Q: How can a binder grip a surface where greasy side chains lie among charged ones, covering the first without stranding the second away from water? The site is on small ribosomal subunit protein uS4, and the binder is a 91-residue helical minibinder.

Target: MESKYVLAKIRKSARELLTLDDKDPRRLFGGSALLRRLVRVGVLPEDRMKLDFVLGLKIEDFLERRLQTQVFKLGLARSIHHARVLIRQRHIRVRKQMVNCPGFMVRLDSGKHIEYSTTSPYGCGRPGRVKRKKERKAQGGDDENGSDEE

Starting binder: SNMTPEEVMDALKRSLASIDRSYERAKETVKRIRAAKAAGDKEEEAAADALFDRLMARAQADFQEIYRLLDIADPDDELYNRLYFAVFSNQ

Backbone model:
Amino acid sequence: MESKYVLAKIRKSARELLTLDDKDPRRLFGGSALLRRLVRVGVLPEDRMKLDFVLGLKIEDFLERRLQTQVFKLGLARSIHHARVLIRQRHIRVRKQMVNCPGFMVRLDSGKHIEYSTTSPYGCGRPGRVKRKKERKAQGGDDENGSDEE
Amino acid sequence: SNMTPEEVMDALKRSLASIDRSYERAKETVKRIRAAKAAGDKEEEAAADALFDRLMARAQADFQEIYRLLDIADPDDELYNRLYFAVFSNQ
């Protein structure tokens, strides 16, 4: 999901809710659901759970939650651009599911589940073995500690 | 067409500044909408609603431009990293 489209919809929803009467059930119910979602994703801190702060959300708040940013911050990539390359080349999983979109929005509770794919040369806990890109599991071989050359 | 790294950085800075202006104006516009509703001023309410929509469309276009610039920079590791981190330094 592209963060640019999500932000525009979020701001429009916040405007519609903020223009309702303070006692309108739609404002109370819809506002609470929106705020909880934004906090769960991590773009809005818990101490700022008011609709007024939604209008103040910035692009960096959303960039922070992108898979690309999180891959870099976890040390799986040497740079932000390298993180983009790793993700596009299908080397990264979130909650055991391969994700190839650098703009994937990582929820706060998913951040600890970002890892190398098991089909990646890096996914067996062996960084730096570039020539071991090919998957060998179908042949019963494991690419651990250089037992096979690929 | 091909943009120089300086042109890409300048375009990014323009889009970031435009987003900041749109955010500030949008906050004031919500106040106008609320005031117009309280006063029963339907012409002012409609005008403020229209302004809010224009500001959000501008912000959306600016976000799209930022991602377009990142795509342009994608082959250039150094430029891409500069663009990405420039967004985080925009205070």

A: Comparing variants shows what each part of the site prefers. Each design mutates the template, meaning the best binder so far, and replaces it only by ranking better. All structures and binding changes here are computed predictions, not observations.

Q: What does I19E do in the binder's first helix?

A: Predicted affinity increases, and this design becomes the template. Ile19 has no lasting contact with the target, whereas Glu19 forms salt bridges with target Arg11 and Lys58. Binder Asp20 also pairs with that lysine, while binder Tyr23 shifts from target Arg11 to Leu55 and Gly56. An acid probably suits this basic patch better than a hydrocarbon does.

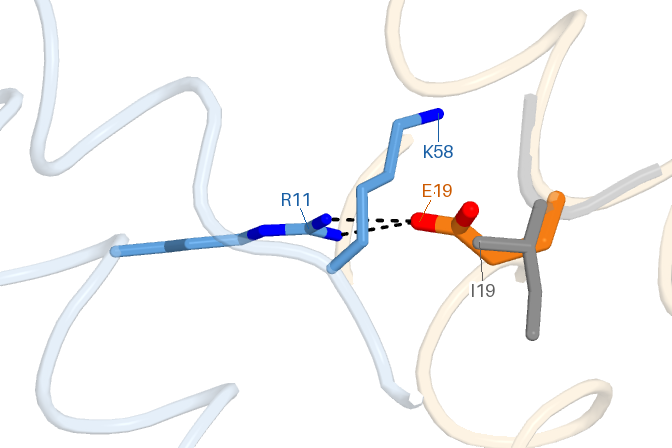
I19E beside target Arg11 and Lys58, with the old side chain gray, the new one orange and target residues blue. Throughout, dashed lines are the polar contacts of just the one model drawn; only those that persist from model to model count as bonds in the text.

Q: And Y67T, in the second helix?

A: It ranks worse, so Tyr67 stays. The tyrosine rests against target Lys4, Ile59 and Leu63, while threonine makes no consistent contact. The short side chain apparently cannot reach this largely hydrophobic patch.

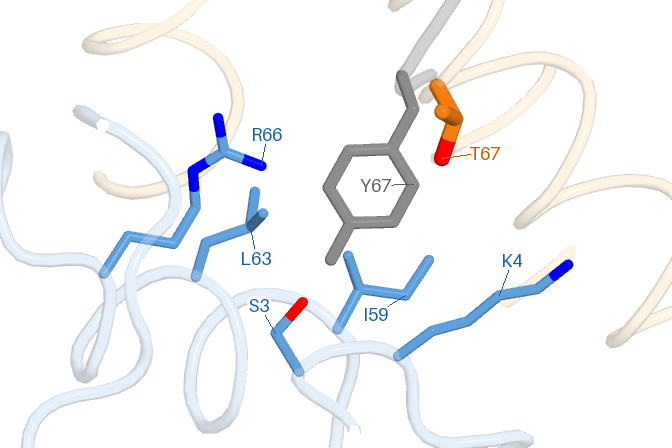
Y67T with target Lys4, Ile59 and Leu63.

Q: What about F88L, in the third helix?

A: Predicted binding is stronger, and Leu88 joins the template. Phe88 lies against target Glu60, Leu63 and Glu64. Leucine keeps Leu63 and Glu64 but exchanges Glu60 for Thr69, and neighboring binder Val87 reaches target Ile59. A smaller hydrophobic side chain may let the helix settle more comfortably.

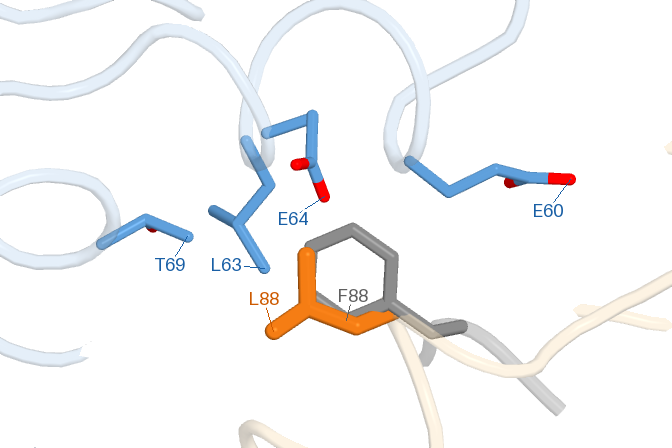
F88L among target Glu60, Leu63, Glu64 and Thr69.

Q: How does D77G+Y80N fare, earlier in that helix?

A: It ranks far worse and is dropped. In the template, Asp77 touches target His81, and Tyr80 hydrogen-bonds to target Gln68 while lying against Ile80 and His81. The mutant complex cannot be placed reliably, so its contacts are unknown. Losing the ring could remove important packing, and glycine could loosen the helix, but the effects cannot be separated.

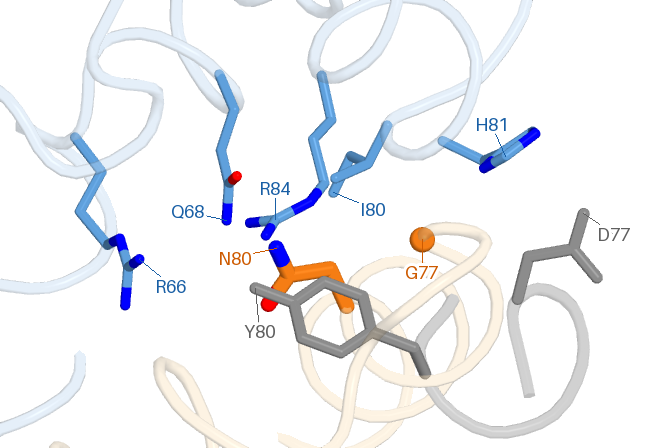
D77G+Y80N with target Gln68, Ile80, His81 and Arg84.

Q: What happens with M56N, in the second helix?

A: The design ranks better and takes over as template. Met56 has no stable partner on the target, but Asn56 hydrogen-bonds to the backbone of target Ala8, which binder Gln60 now touches too. The salt bridge from binder Glu19 to target Lys58, which comes and goes between models, reappears, while binder Ile66 leaves target Ile59. A short amide seems well suited to an exposed stretch of backbone.

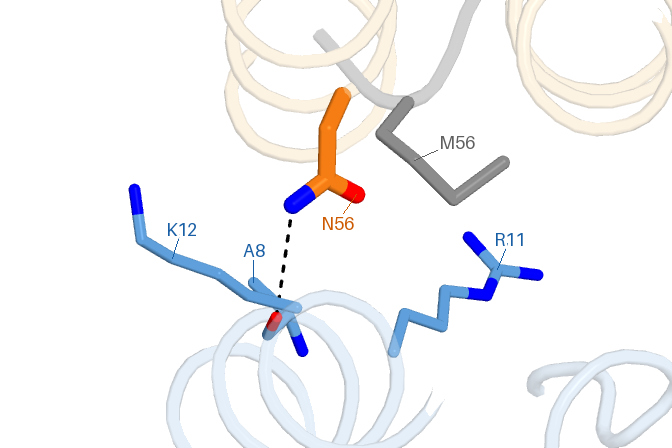
M56N near target Ala8, Arg11 and Lys12.

Q: And Y23V+D77E, in the first and third helices?

A: Predicted affinity increases, so both mutations are carried forward. Tyr23 touches target Arg11 and Leu55 and hydrogen-bonds to the latter's backbone; Val23 sits against target Gly56 and Lys58 instead. Binder Glu19 gives up its salt bridges to lie along target Lys58 and Ile59, hydrogen-bonding to the Ile59 backbone, and binder Asp53 loses its pairing with target Lys12. The longer Glu77 keeps target His81 and adds a salt bridge to Arg78. Either mutation could supply the gain.

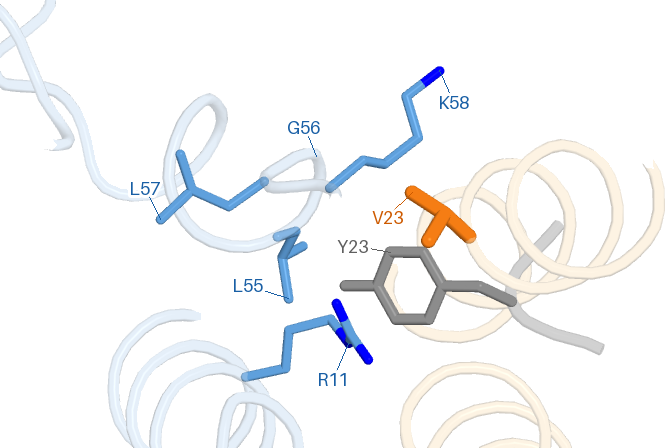
Y23V with target Arg11, Leu55, Gly56 and Lys58.

Q: What comes of F63V+N90H, in the second helix and the tail?

A: This pair ranks better and enters the template. Phe63 contacts target Leu7, Ile59 and Phe62, of which Val63 keeps only Ile59, and binder Gln60 lets go of target Val6 and Leu7. His90 leans on target Glu60, where Asn90 makes a hydrogen bond. Contacts are mostly lost, so they do not explain the improvement.

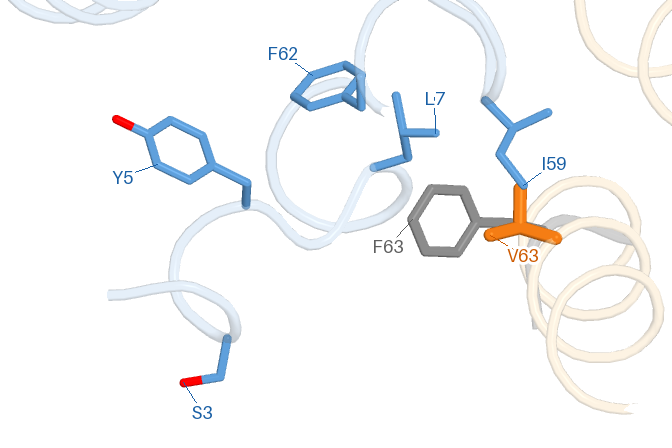
F63V with target Leu7, Ile59 and Phe62.

Q: What does the charge reversal R34D do in the first helix?

A: Predicted binding is about the same, and the template stands. Arg34 hydrogen-bonds to the backbone of target Leu18, touches Thr19 and pairs with Asp22, but also sits near the positive target Arg27. Asp34 only grazes Leu18 and Thr19. Perhaps repulsion offsets the arginine's attractions, leaving little to lose.

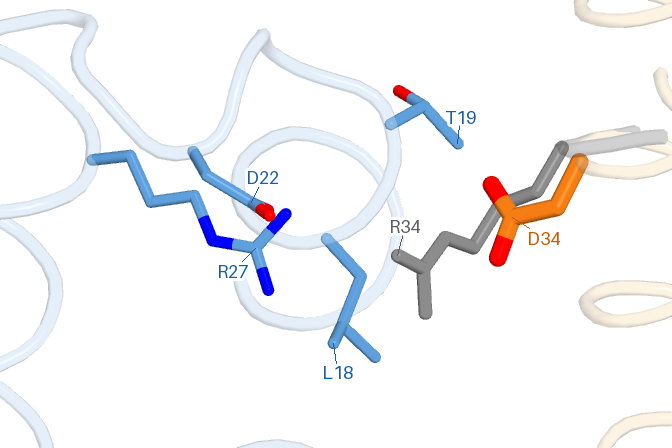
R34D near target Leu18, Thr19, Asp22 and Arg27.

Q: How about Y84V+L88P, both in the third helix?

A: Predicted affinity decreases sharply, and neither is kept. Tyr84 nestles against target Leu63, Gln68 and Ile80 and hydrogen-bonds to Arg66 and Thr69; valine touches only Thr69. Pro88 loses the leucine's contacts, and binder Asp74 loses its hydrogen bonding to target His81. Proline lacks the backbone NH that helices rely on, so distortion may compound the loss of the ring.

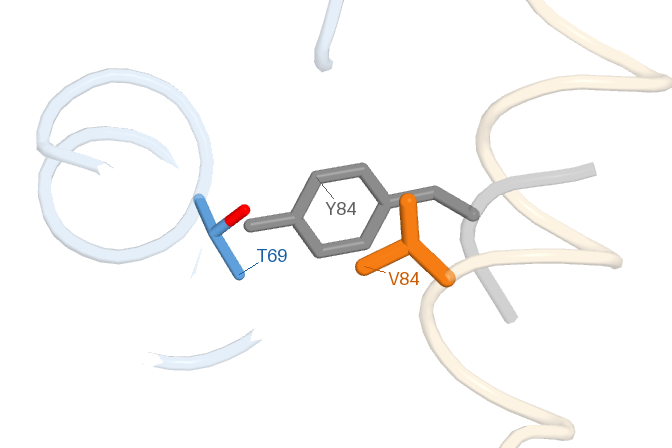
Y84V by target Thr69, with the old binder laid onto the new pose.

Q: And L16F+V87E, in the first and third helices?

A: Predicted binding is weaker, so the template is unchanged. Leu16 only brushes the target, while Phe16 settles onto target Ile59, Glu60 and Leu63. Val87 covers those same residues in the template, however, and Glu87 abandons that packing and puts a negative charge near target Glu60. The repulsion and lost packing plausibly outweigh anything the ring adds.

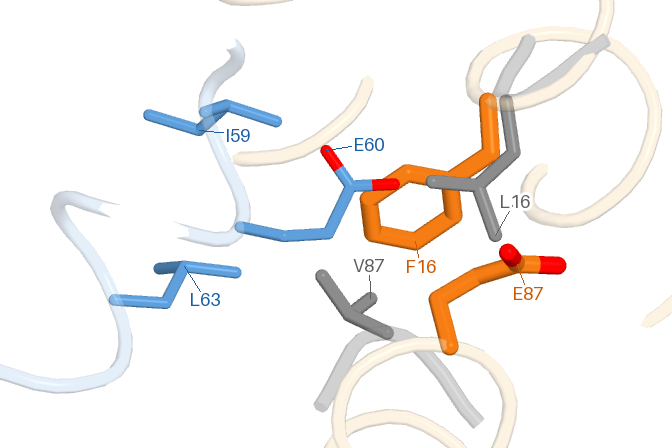
L16F+V87E around target Ile59, Glu60 and Leu63.

Q: What is the effect of D49N, in the second helix?

A: It ranks about level with the template, which keeps Asp49. A salt bridge to target Arg15 becomes a hydrogen bond. A neutral partner may suffice because binder Asp53 also pairs with that arginine.

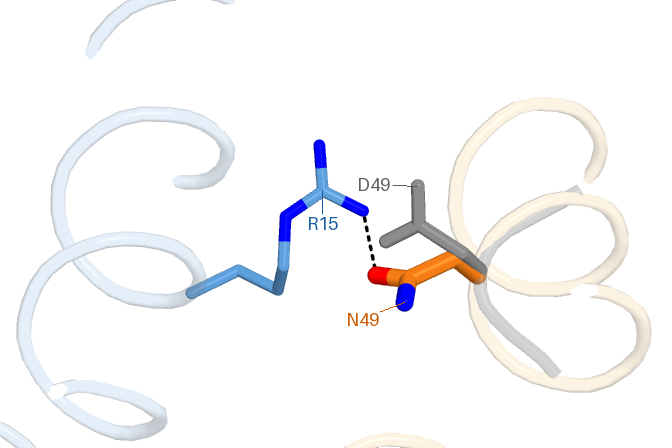
D49N beside target Arg15.

Q: What about R34Q+V63D?

A: Predicted affinity hardly moves, and the pair is not adopted. Gln34 retains the hydrogen bond to the backbone of target Leu18 but not the salt bridge to Asp22, again suggesting that the bridge matters little. Asp63 touches target Ile59 as valine does, so this position seems not to need a hydrophobic side chain.

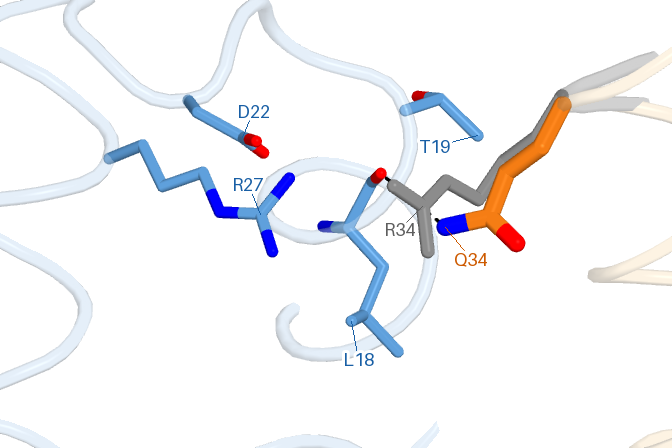
R34Q with target Leu18, Thr19, Asp22 and Arg27.

Q: How does V30K fare in the first helix?

A: It ranks worse, and Val30 remains. Valine fits against target Arg15, Leu18 and Leu55, whereas lysine keeps only Leu18. Binder Lys27 also loses target Leu55, and binder Ile33 loses target Arg15 and Thr19. New polar contacts appear elsewhere, including a salt bridge from binder Arg34 to target Asp52, but they apparently cannot make up for a long, charged side chain disturbing this packing.

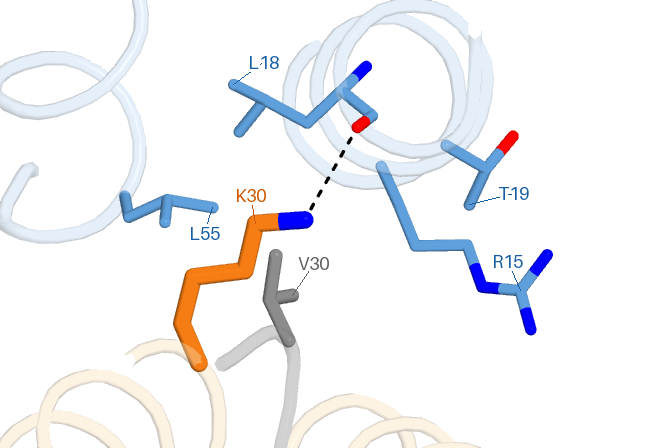
V30K among target Arg15, Leu18, Thr19 and Leu55.

Q: And L12G, earlier in the same helix?

A: Predicted binding is essentially unchanged, so Leu12 stays. Neither residue holds a contact with the target. Binder Phe85 loses target Phe72 and Ile80, and binder Val87 loses target Glu60, without evident cost.

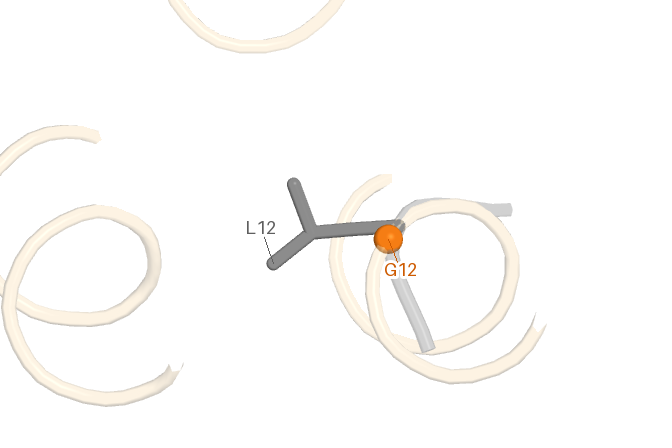
L12G, with no target residue near enough to draw.

Q: What does D71N+D74E do, late in the second helix?

A: The design ranks about the same and is set aside. Binder residue 71 only skims target Arg84 in either form. Like Asp74, Glu74 forms a salt bridge with that arginine and hydrogen-bonds through its backbone to target His81, though the side-chain bond to His81 goes. Keeping the charge may be enough.

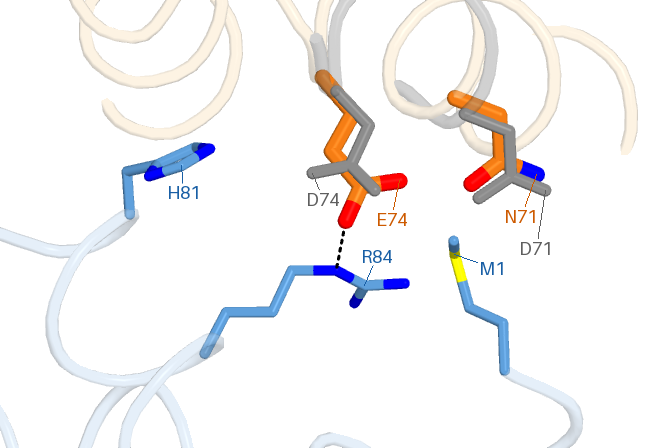
D71N+D74E with target His81 and Arg84.

Q: What about Y80Q+F85W, in the third helix?

A: Predicted affinity decreases, and the template keeps both original residues. Gln80 makes only glancing contact with target Gln68, Ile80, His81 and Arg84, where tyrosine packs and hydrogen-bonds. Phe85 rests on target Phe72 and Ile80, but the bulkier Trp85 merely brushes Lys73. Lost aromatic packing is the likely cause, though neither mutation is tested alone.

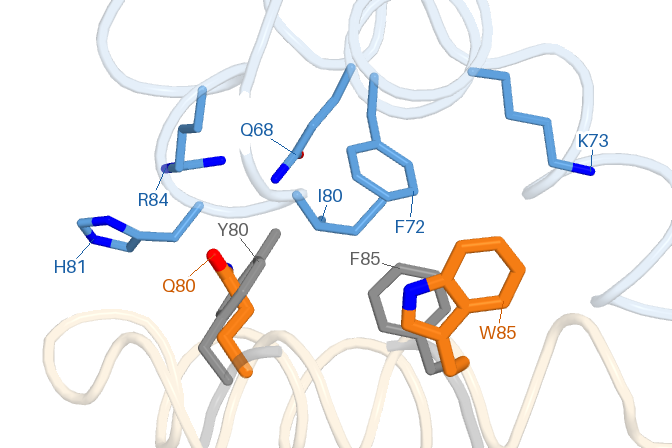
Y80Q+F85W with target Gln68, Phe72, Lys73, Ile80, His81 and Arg84.

Q: And Y67L+E77D?

A: There is no clear change in predicted binding, so the template holds. Leu67 loses the tyrosine's contact with target Leu63 but keeps Ile59, which may be why it is tolerated where threonine is not. Asp77 still touches target His81, losing the hydrogen bond that Glu77 makes to Ser79 in this template. Either acid seems acceptable there.

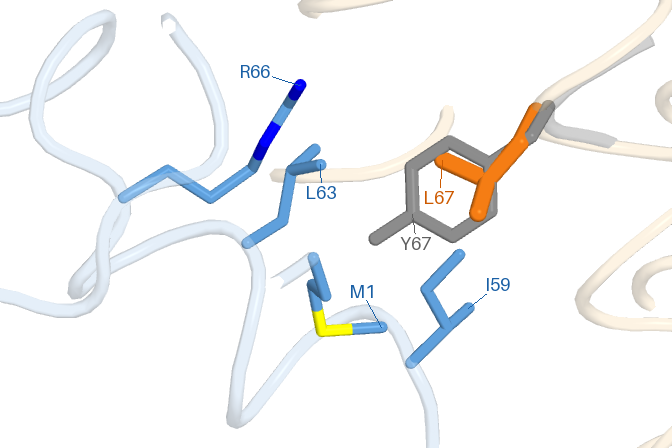
Y67L near target Ile59, Leu63 and Arg66.

Q: Which design is best overall?

A: The template carrying I19E+Y23V+M56N+F63V+D77E+F88L+N90H. It ranks far better than the start, and its interface is predicted with confidence.

Its sequence: SNMTPEEVMDALKRSLASEDRSVERAKETVKRIRAAKAAGDKEEEAAADALFDRLNARAQADVQEIYRLLDIADPDEELYNRLYFAVLSHQ

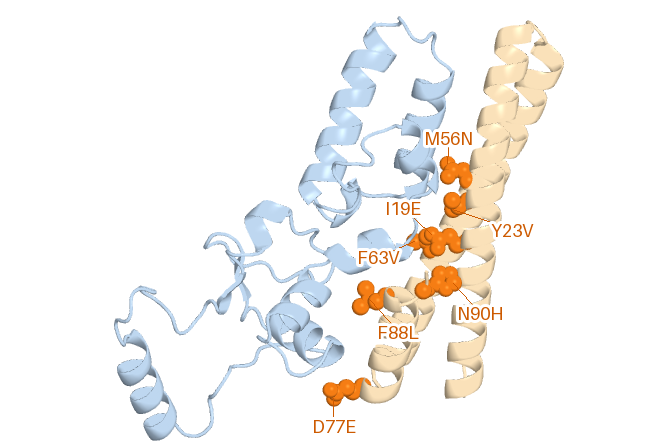
The whole final complex, with the target pale blue, the binder pale orange and side chains that differ from the start as orange spheres.

Q: What does this target want from a binder?

A: The predictions favor tyrosines at binder positions 80 and 84, which combine packing and hydrogen bonding around target Gln68 and Ile80, although the evidence comes from paired mutations. They also favor compact hydrophobic side chains at binder positions 30, 87 and 88, and one at 67 long enough to reach target Ile59. Among polar residues they prefer Glu19 and Asn56, both hydrogen-bonded to target backbone in the best design, with acids at 74 and 77 accepted near target His81. Binder Val23, Val63 and His90 belong to improved pairs, without individual credit, while positions 12, 34, 49, 63 and 71 tolerate change.

The predictions argue against lysine at binder position 30 and threonine at 67. Less separably, they disfavor an acid at 87 facing target Glu60, small replacements for Tyr80 or Tyr84, tryptophan at 85, and glycine or proline in the third helix.